A binder for this site on a HicB family protein from Actinomycetota faces mixed chemistry: a helix carrying both acidic and nonpolar side chains lies beside a strand whose backbone offers hydrogen bonds. The binder here is a nanobody, numbered sequentially rather than by an antibody scheme.

Target sequence: MKTYQASVERDGKFWLIHIPGIGVTQARHLRELDEMARDLVVAMTGETPDSFSLEVTTRLPEEVQEHLRKAAQLRAESSRTQSEAAAEIRIAARQLVDAGLPLRDVGKLLGVSYQRAHQLAS

Starting nanobody: QVQLQESGGGSVQAGGSLTLSCAASGYTFSGSYMGWFRQAPGKENEGVAAINGSGGATTYADSVKGRFTISRDNAKDTVYLRMNSLKPEDTAIYYCASVHRDAYTGKRKKYWGQGTQVTVSS

Predicted starting complex, target first:
């Protein structure tokens, strides 16, 4: 079964669909992409309907991509800082236990349950 | 019943022009993807040009780009192929094809006309 590649990008009021080796077409809405691309393949080749597969890649506007990249960076930084904070709390719990404090007092000082203080110090 | 009838074929000298017509009936023409195919003696069937339902998207085989123009008149249920700067290599039987999606099943069906002969002499 042959696979056709379709790349899609915004062009004015339409989504431009390019299938290398076959040609170009367009769709007004994203939900029409698969239908329009398949119609083009069938209209330009000897393929029968359902005799091929289609992979569609949609390119977003550059400004939108920039915002998505920034959001991903911020999420990664948040995850890293939360991991660092968790590591510091674990160190603090261990030091309090090594200093002889009962686990209930360690939990109160760190704002966690007795069970959580035990996990952090083990 | 879908019916496609080509017309406008004939003989012409190299460098000449012809316009093929394909009259469609038996379905909602304005929603169908239309194409022209050709078959030269001893060669496989070749997609030449295609046009979407609205007429807003056209595509062409590399061998005919700049010389052939596909168009449609949805009021007359007709698709056209204007062929300019004809070459002996364009000699073939030309077929109109329609890609129609069944309203009930959603499956695509491809319908063919009977063909019209185009002969380009040196």
């Amino acid at each position: 079964m042959k696979t056709y590649q379709a790349s899609v990008e915004r062009d004015g009021k339409f989504w431009l669909i390019h299938i290398p080796g076959i040609g170009v077409t367009q769709a007004r809405h994203l939900r029409e992409l698969d239908e329009m691309a398949r119609d083009l393949v069938v209209a330009m080749t000897g393929e029968t309907p359902d005799s091929f597969s289609l992979e569609v890649t949609t390119r977003l506007p550059e400004e939108v991509q920039e915002h998505l990249r920034k959001a991903a960076q911020l999420r990664a930084e948040s995850s890293r800082t939360q991991s660092e904070a968790a590591a510091e709390i674990r160190i603090a719990a261990r030091q309090l236990v090594d200093a002889g404090l009962p686990l209930r007092d360690v939990g109160k000082l760190l704002g966690v349950s007795y069970q959580r203080a035990h996990q952090l110090a083990s | 019943q879908v019916q496609l009838q080509e017309s406008g074929g004939g003989s012409v000298q190299a460098g000449g022009s012809l316009t093929l017509s394909c009259a469609a009936s038996g379905y909602t023409f304005s929603g169908s993807y239309m194409g022209w195919f050709r078959q030269a003696p001893g060669k496989e069937n070749e997609g030449v040009a295609a046009i979407n339902g609205s007429g807003g998207a056209t595509t062409y085989a590399d061998s005919v780009k700049g010389r052939f123009t596909i168009s449609r008149d949805n009021a007359k249920d007709t698709v056209y192929l204007r062929m300019n700067s004809l070459k002996p290599e364009d000699t073939a039987i030309y077929y109109c094809a329609s890609v129609h999606r069944d309203a009930y099943t959603g499956k695509r069906k491809k319908y063919w006309g009977q063909g019209t002969q185009v002969t380009v002499s040196s």

All structures and outcomes come from computation, not from experiment. Each step makes substitutions in the parent, the best nanobody so far, and is judged against it.

## Step 1: T58S, T59S, R108L

In CDR2, T58 grazes target V24, while T59 hydrogen-bonds to that residue's backbone and rests against G23, L40 and M44. In CDR3, R108 forms a salt bridge with target D39 and contacts E35, R38 and P49. What happens when both threonines lose a methyl group and the arginine becomes leucine?

Predicted binding is reduced, and the parent stays. The variant cannot be placed reliably, so lost packing and lost charge pairing are both possible causes.

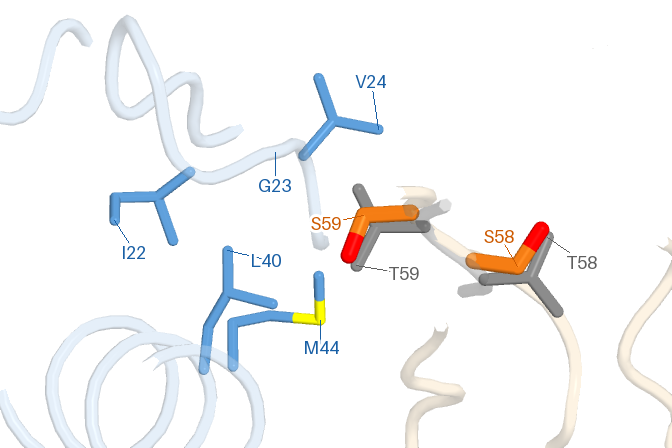
T59S and T58S near target G23, V24, L40 and M44, with old side chains gray, new ones orange and target residues blue. These views use one predicted model apiece and draw its polar contacts as dashes; some don't hold up in repeat predictions, and the text doesn't count them.

## Step 2: K110L

K110 in CDR3 lies against target V42 and hydrogen-bonds to the backbones of V42 and T45. How does a leucine, which cannot make those side-chain bonds, compare?

It brings a large predicted gain and is carried forward. L110 contacts target V42 and G46, and the binder's framework F37 now reaches G46 too. This end of the helix probably rewards nonpolar cover more than hydrogen bonds from a charge that is costly to take out of water.

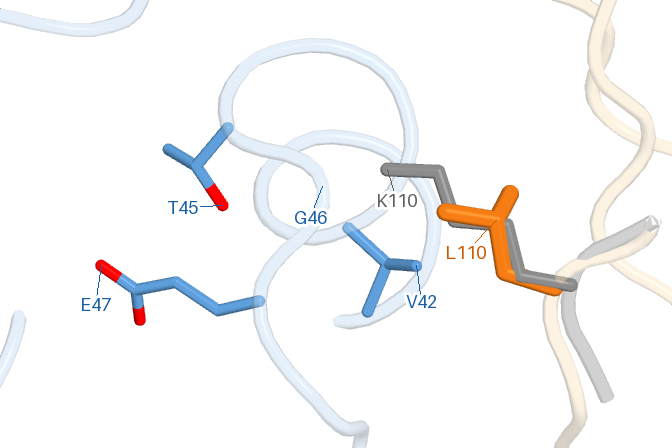
K110L beside target V42, T45, G46 and E47.

## Step 3: N52P, G53S, T59N

In CDR2, N52 brushes target T25 and Q26, G53 has no lasting contact, and T59 links the target's strand and helix. What comes of changing all three?

The set is predicted to stabilize the complex and joins the parent. N59 keeps the threonine's contacts, P52 lightly meets target T25 and M36, and S53 finds no steady partner. Binder R108 takes over from R101 against target E35 and leaves the like-charged target R38. Less repulsion or a stiffer loop may help, but no substitution can be credited alone.

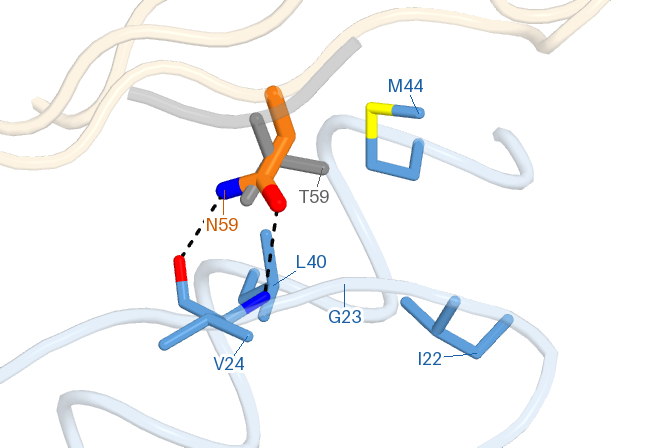
T59N among target G23, V24, L40 and M44.

## Step 4: G56I

In this parent, G56 of CDR2 has no persistent contact with the target. Does adding a branched, nonpolar side chain matter?

Predicted binding is essentially unchanged, so the parent keeps its glycine. I56 only skims target Q26, probably burying too little surface to count.

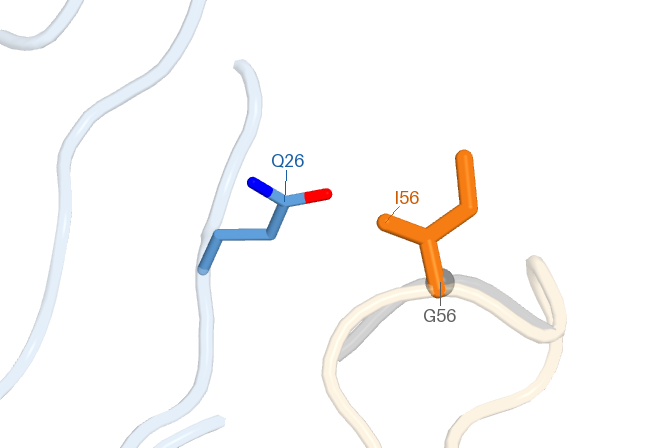
G56I near target Q26.

## Step 5: Y33A, V99L, R108W

Y33 in CDR1 hydrogen-bonds to target T25 and lies across M36, D39, L40 and A43. In CDR3, V99 touches target D39, V42 and A43, while R108 now pairs with target E35 and D39. What follows from moving bulk from CDR1 to CDR3?

By the model, this variant is far less likely to bind, and it is dropped. No dependable arrangement emerges. Losing the ring, losing the salt bridges and crowding the helix could each contribute.

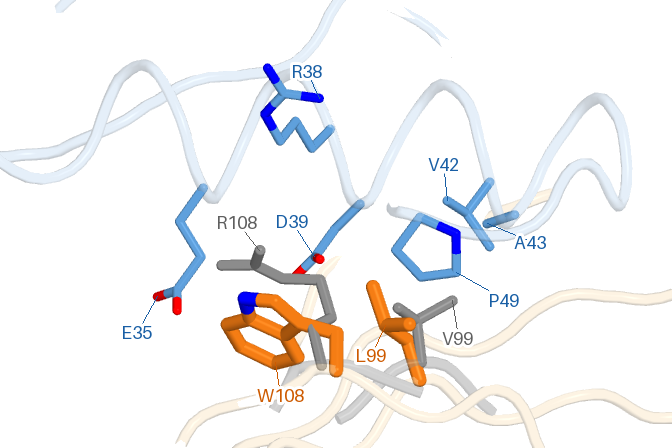
R108W and V99L, overlaid on the parent's pose, near target E35, D39, V42 and A43.

## Step 6: G56H, A57L, Y104D

A57 in CDR2 sits against target T25 and Q26, whereas its neighbor G56 and CDR3's Y104 lack steady contacts. How do two larger CDR2 residues and a new acid in CDR3 fare?

Predicted binding is improved, and all three substitutions are kept. L57 meets the same residues as alanine, H56 grazes target Q26, and D104 has no regular partner. Leucine may cover the strand more fully, though the contacts change too little to show which substitution matters.

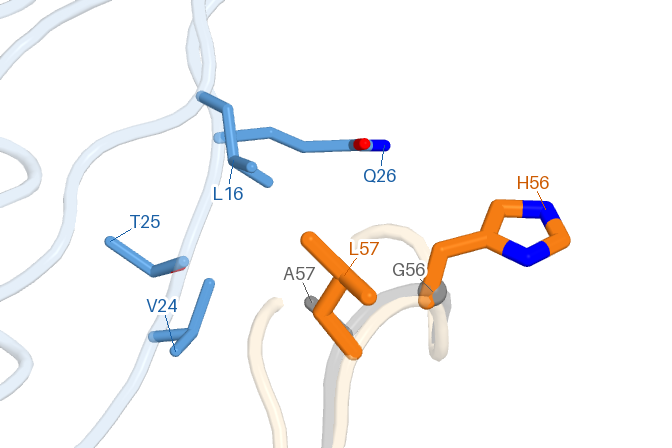
A57L and G56H beside target L16, V24, T25 and Q26.

## Step 7: Y33T, N59T, V99L

Binder Y33 spans target T25 and the helix, N59 bonds to the target's V24 backbone and touches G23, L40 and M44, and binder V99 meets target D39, V42 and A43. What do two threonines and a leucine do here?

They cause a large predicted loss, and the parent stands. T33 hydrogen-bonds to target D39 but lacks the ring's packing, T59 misses target G23, and L99 misses target A43. Since threonine served at binder position 59 earlier, the other two substitutions are likelier causes.

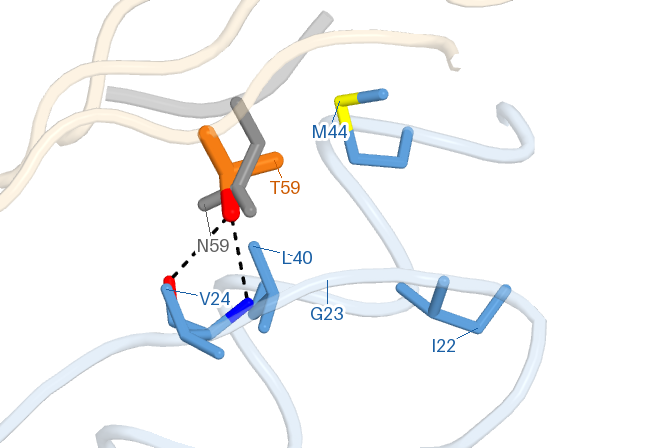
N59T near target G23, V24, L40 and M44.

## Step 8: G35T, A50G, L57V

G35 in CDR1 just reaches target A43. In CDR2, A50 rests on target A43 and M44, and L57 on target T25 and Q26. What if the first grows while the others shrink?

The combination is predicted to destabilize the complex severely and is set aside. With no trustworthy placement, the cause is uncertain: threonine may crowd the helix, while the smaller residues may leave gaps.

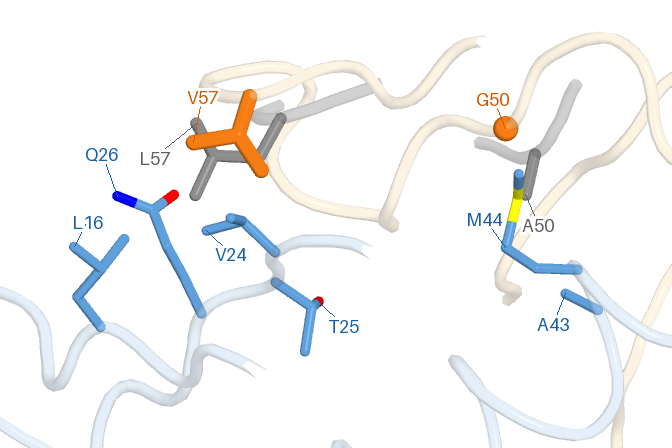
L57V and A50G with target T25, Q26, A43 and M44.

## Step 9: A50L

The methyl group of binder A50 meets target A43 and M44. How does a larger side chain suit this nonpolar patch?

Predicted binding falls sharply, so alanine remains. The model finds no convincing way to seat the variant. Leucine matches the patch chemically, which suggests that the limit is space.

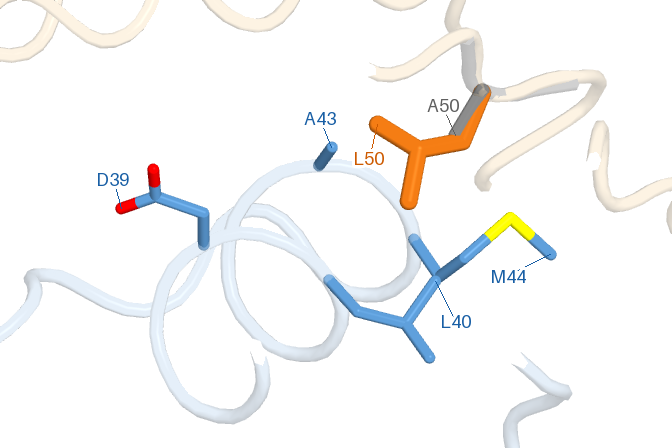
A50L, overlaid on the parent's pose, near target D39, L40, A43 and M44.

## Step 10: Y33E, R108F, L110Y

Binder Y33 lies over target D39 and its helix neighbors, R108 pairs with target E35 and D39, and L110 covers target V42 and G46. What is the effect of an acid and two aromatic rings in their places?

The result is a large predicted loss, with no reliable bound structure, and the parent is retained. Putting glutamate near target D39 while removing arginine plausibly turns attraction into repulsion, though the role of Y110 cannot be separated.

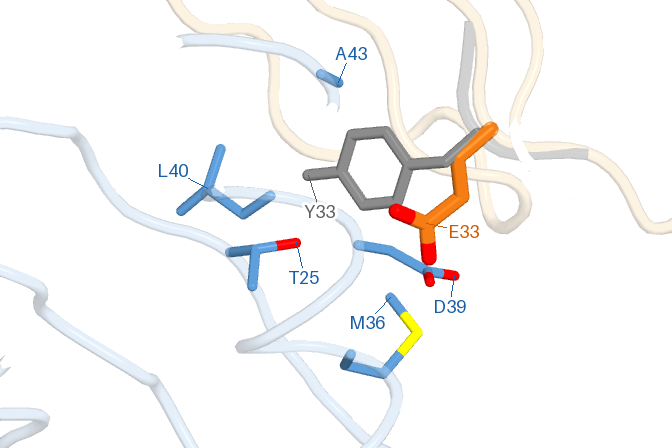
Y33E, overlaid on the parent's pose, among target T25, M36, D39, L40 and A43.

## Step 11: P52R, L57F, N59D

Within CDR2, P52 skims target T25 and M36, L57 leans on target T25 and Q26, and N59 bonds to the target's V24 backbone. How does this loop respond to added bulk and two charges?

Binding becomes much less likely by the model, and nothing is carried forward. The new contacts cannot be assigned. The larger residues may crowd the strand, and aspartate lacks asparagine's side-chain hydrogen-bond donor.

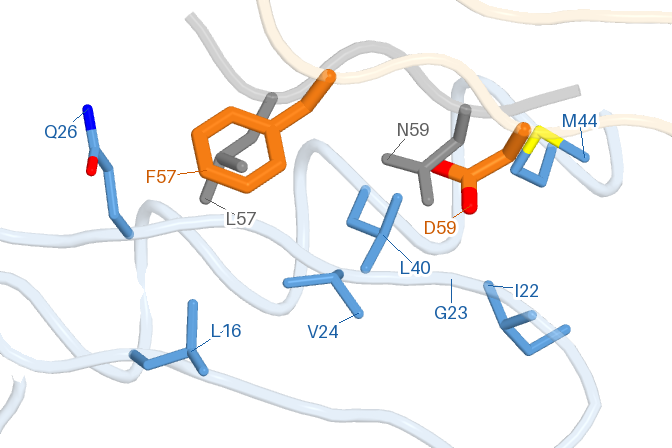
N59D and L57F near target V24, Q26, L40 and M44.

## Step 12: Y33Q, N59L, R108Y

Each of these binder residues makes polar contacts: Y33 with target T25, N59 with the target's V24 backbone, and R108 with target E35 and D39. What happens when all are exchanged?

Predicted binding is greatly reduced, leaving the parent in place. The model settles on no clear pose, perhaps because the ring at 33, the amide at 59 and the charge at 108 vanish together.

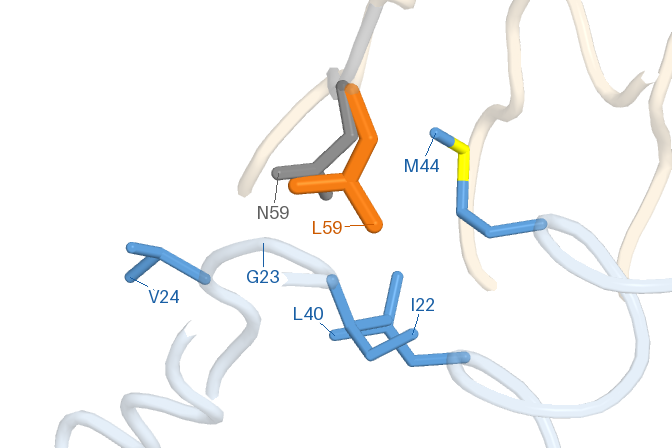
N59L, overlaid on the parent's pose, near target G23, V24, L40 and M44.

## Step 13: V99F

Binder V99 sits against target D39, V42 and A43. How does an aromatic ring compare with this compact side chain?

It is predicted to destabilize the complex strongly, and valine stays. F99 keeps target D39 and V42 but trades A43 for P49. Binder Y33 loses its bond to target T25 and its contact with M36, and binder R108 no longer nestles against target E35. The extra bulk apparently displaces neighboring contacts.

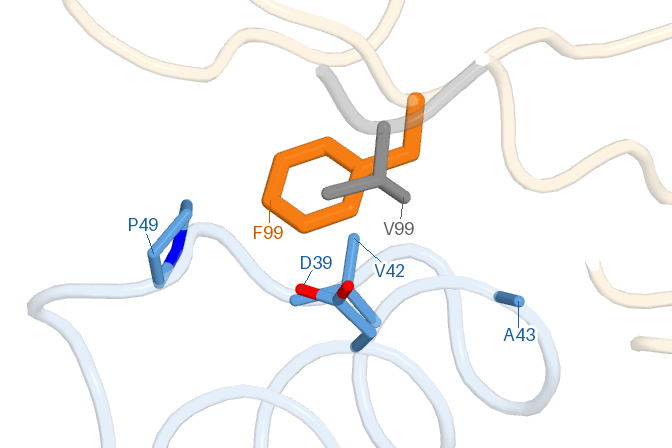
V99F beside target D39, V42, A43 and P49.

## Step 14: P52F

Binder P52 makes only glancing contact with target T25 and M36. What does the longer reach of phenylalanine bring?

A large predicted loss follows, so proline is kept. F52 meets target Q26, and binder H56 gains a hydrogen bond there. However, binder Y33 shifts its hydrogen bond from target T25 to the V24 backbone and leaves M36, while binder N59 loses target L40. New strand contacts seem to come at the expense of the helix.

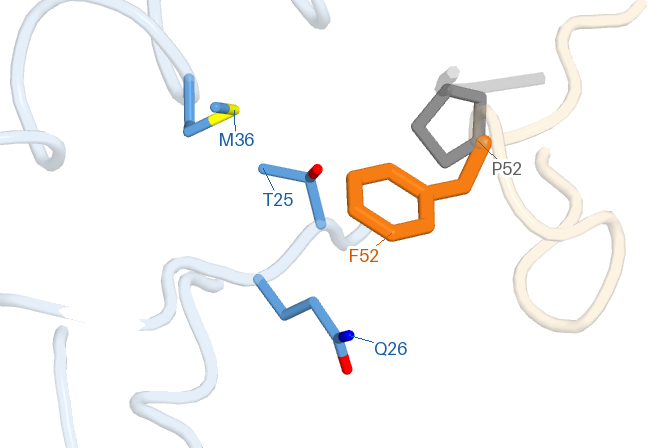
P52F near target T25, Q26 and M36.

## Step 15: Y33F, N59D, L110G

Binder Y33 bonds to target T25, N59 to the target's V24 backbone, and L110 covers target V42 and G46. What results from removing the hydroxyl, turning the amide into an acid and deleting the leucine side chain?

The variant is far less likely to bind, by the model, and is not kept. Its placement is unresolved. A lost hydrogen bond, a buried charge and lost packing are all plausible, so the hydroxyl's own value remains unknown.

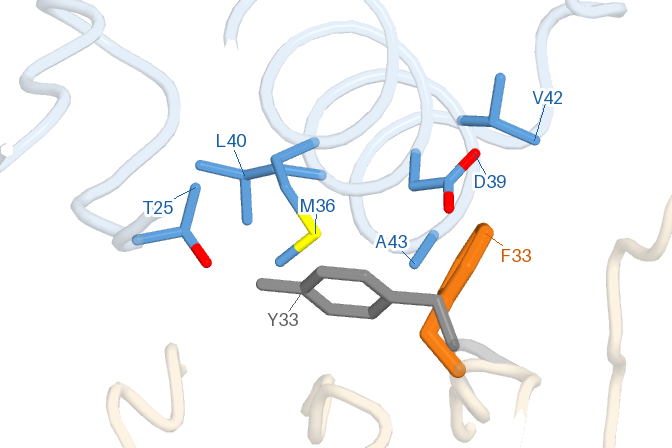
Y33F, overlaid on the parent's pose, among target T25, M36, D39, L40 and A43.

## What this target wants

The best design is the one from step 6, carrying N52P, G53S, G56H, A57L, T59N, Y104D and K110L. It shows a large predicted gain over the start, and its interface is modelled with confidence.

Final nanobody: QVQLQESGGGSVQAGGSLTLSCAASGYTFSGSYMGWFRQAPGKENEGVAAIPSSGHLTNYADSVKGRFTISRDNAKDTVYLRMNSLKPEDTAIYYCASVHRDADTGKRKLYWGQGTQVTVSS

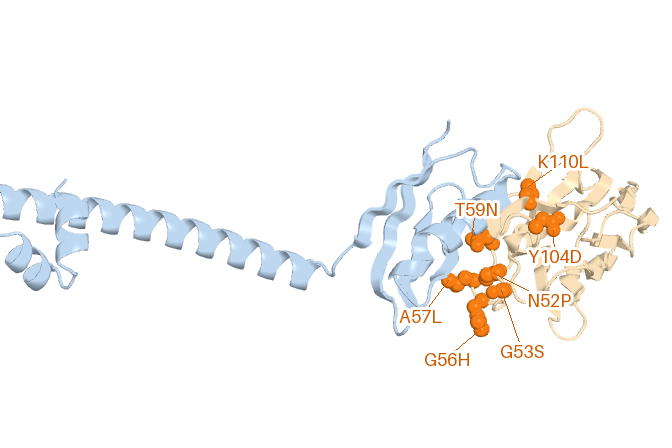
The final complex, with the target pale blue, the binder pale orange and side chains that differ from the start as orange spheres.

The predictions favor nonpolar cover around target V42 to G46. Leucine at binder position 110 is the only substitution to give a predicted gain alone, and framework F37 and W112 share that surface. Along the target strand, the favored binder has L57 against T25 and Q26, and a neutral polar residue at 59, asparagine or threonine, bonding to the V24 backbone.

The favored designs also retain Y33, bridging the target's strand and helix, and R108, facing target E35 and D39. Every variant replacing either has reduced predicted binding, as does every variant with an acid at binder position 33 or 59, though always alongside other substitutions.

The clearest thing to avoid is added bulk at binder A50, P52 and V99, where a single larger side chain is enough for a large predicted loss. The model favors compact residues there, probably because they let the surrounding contacts stay seated.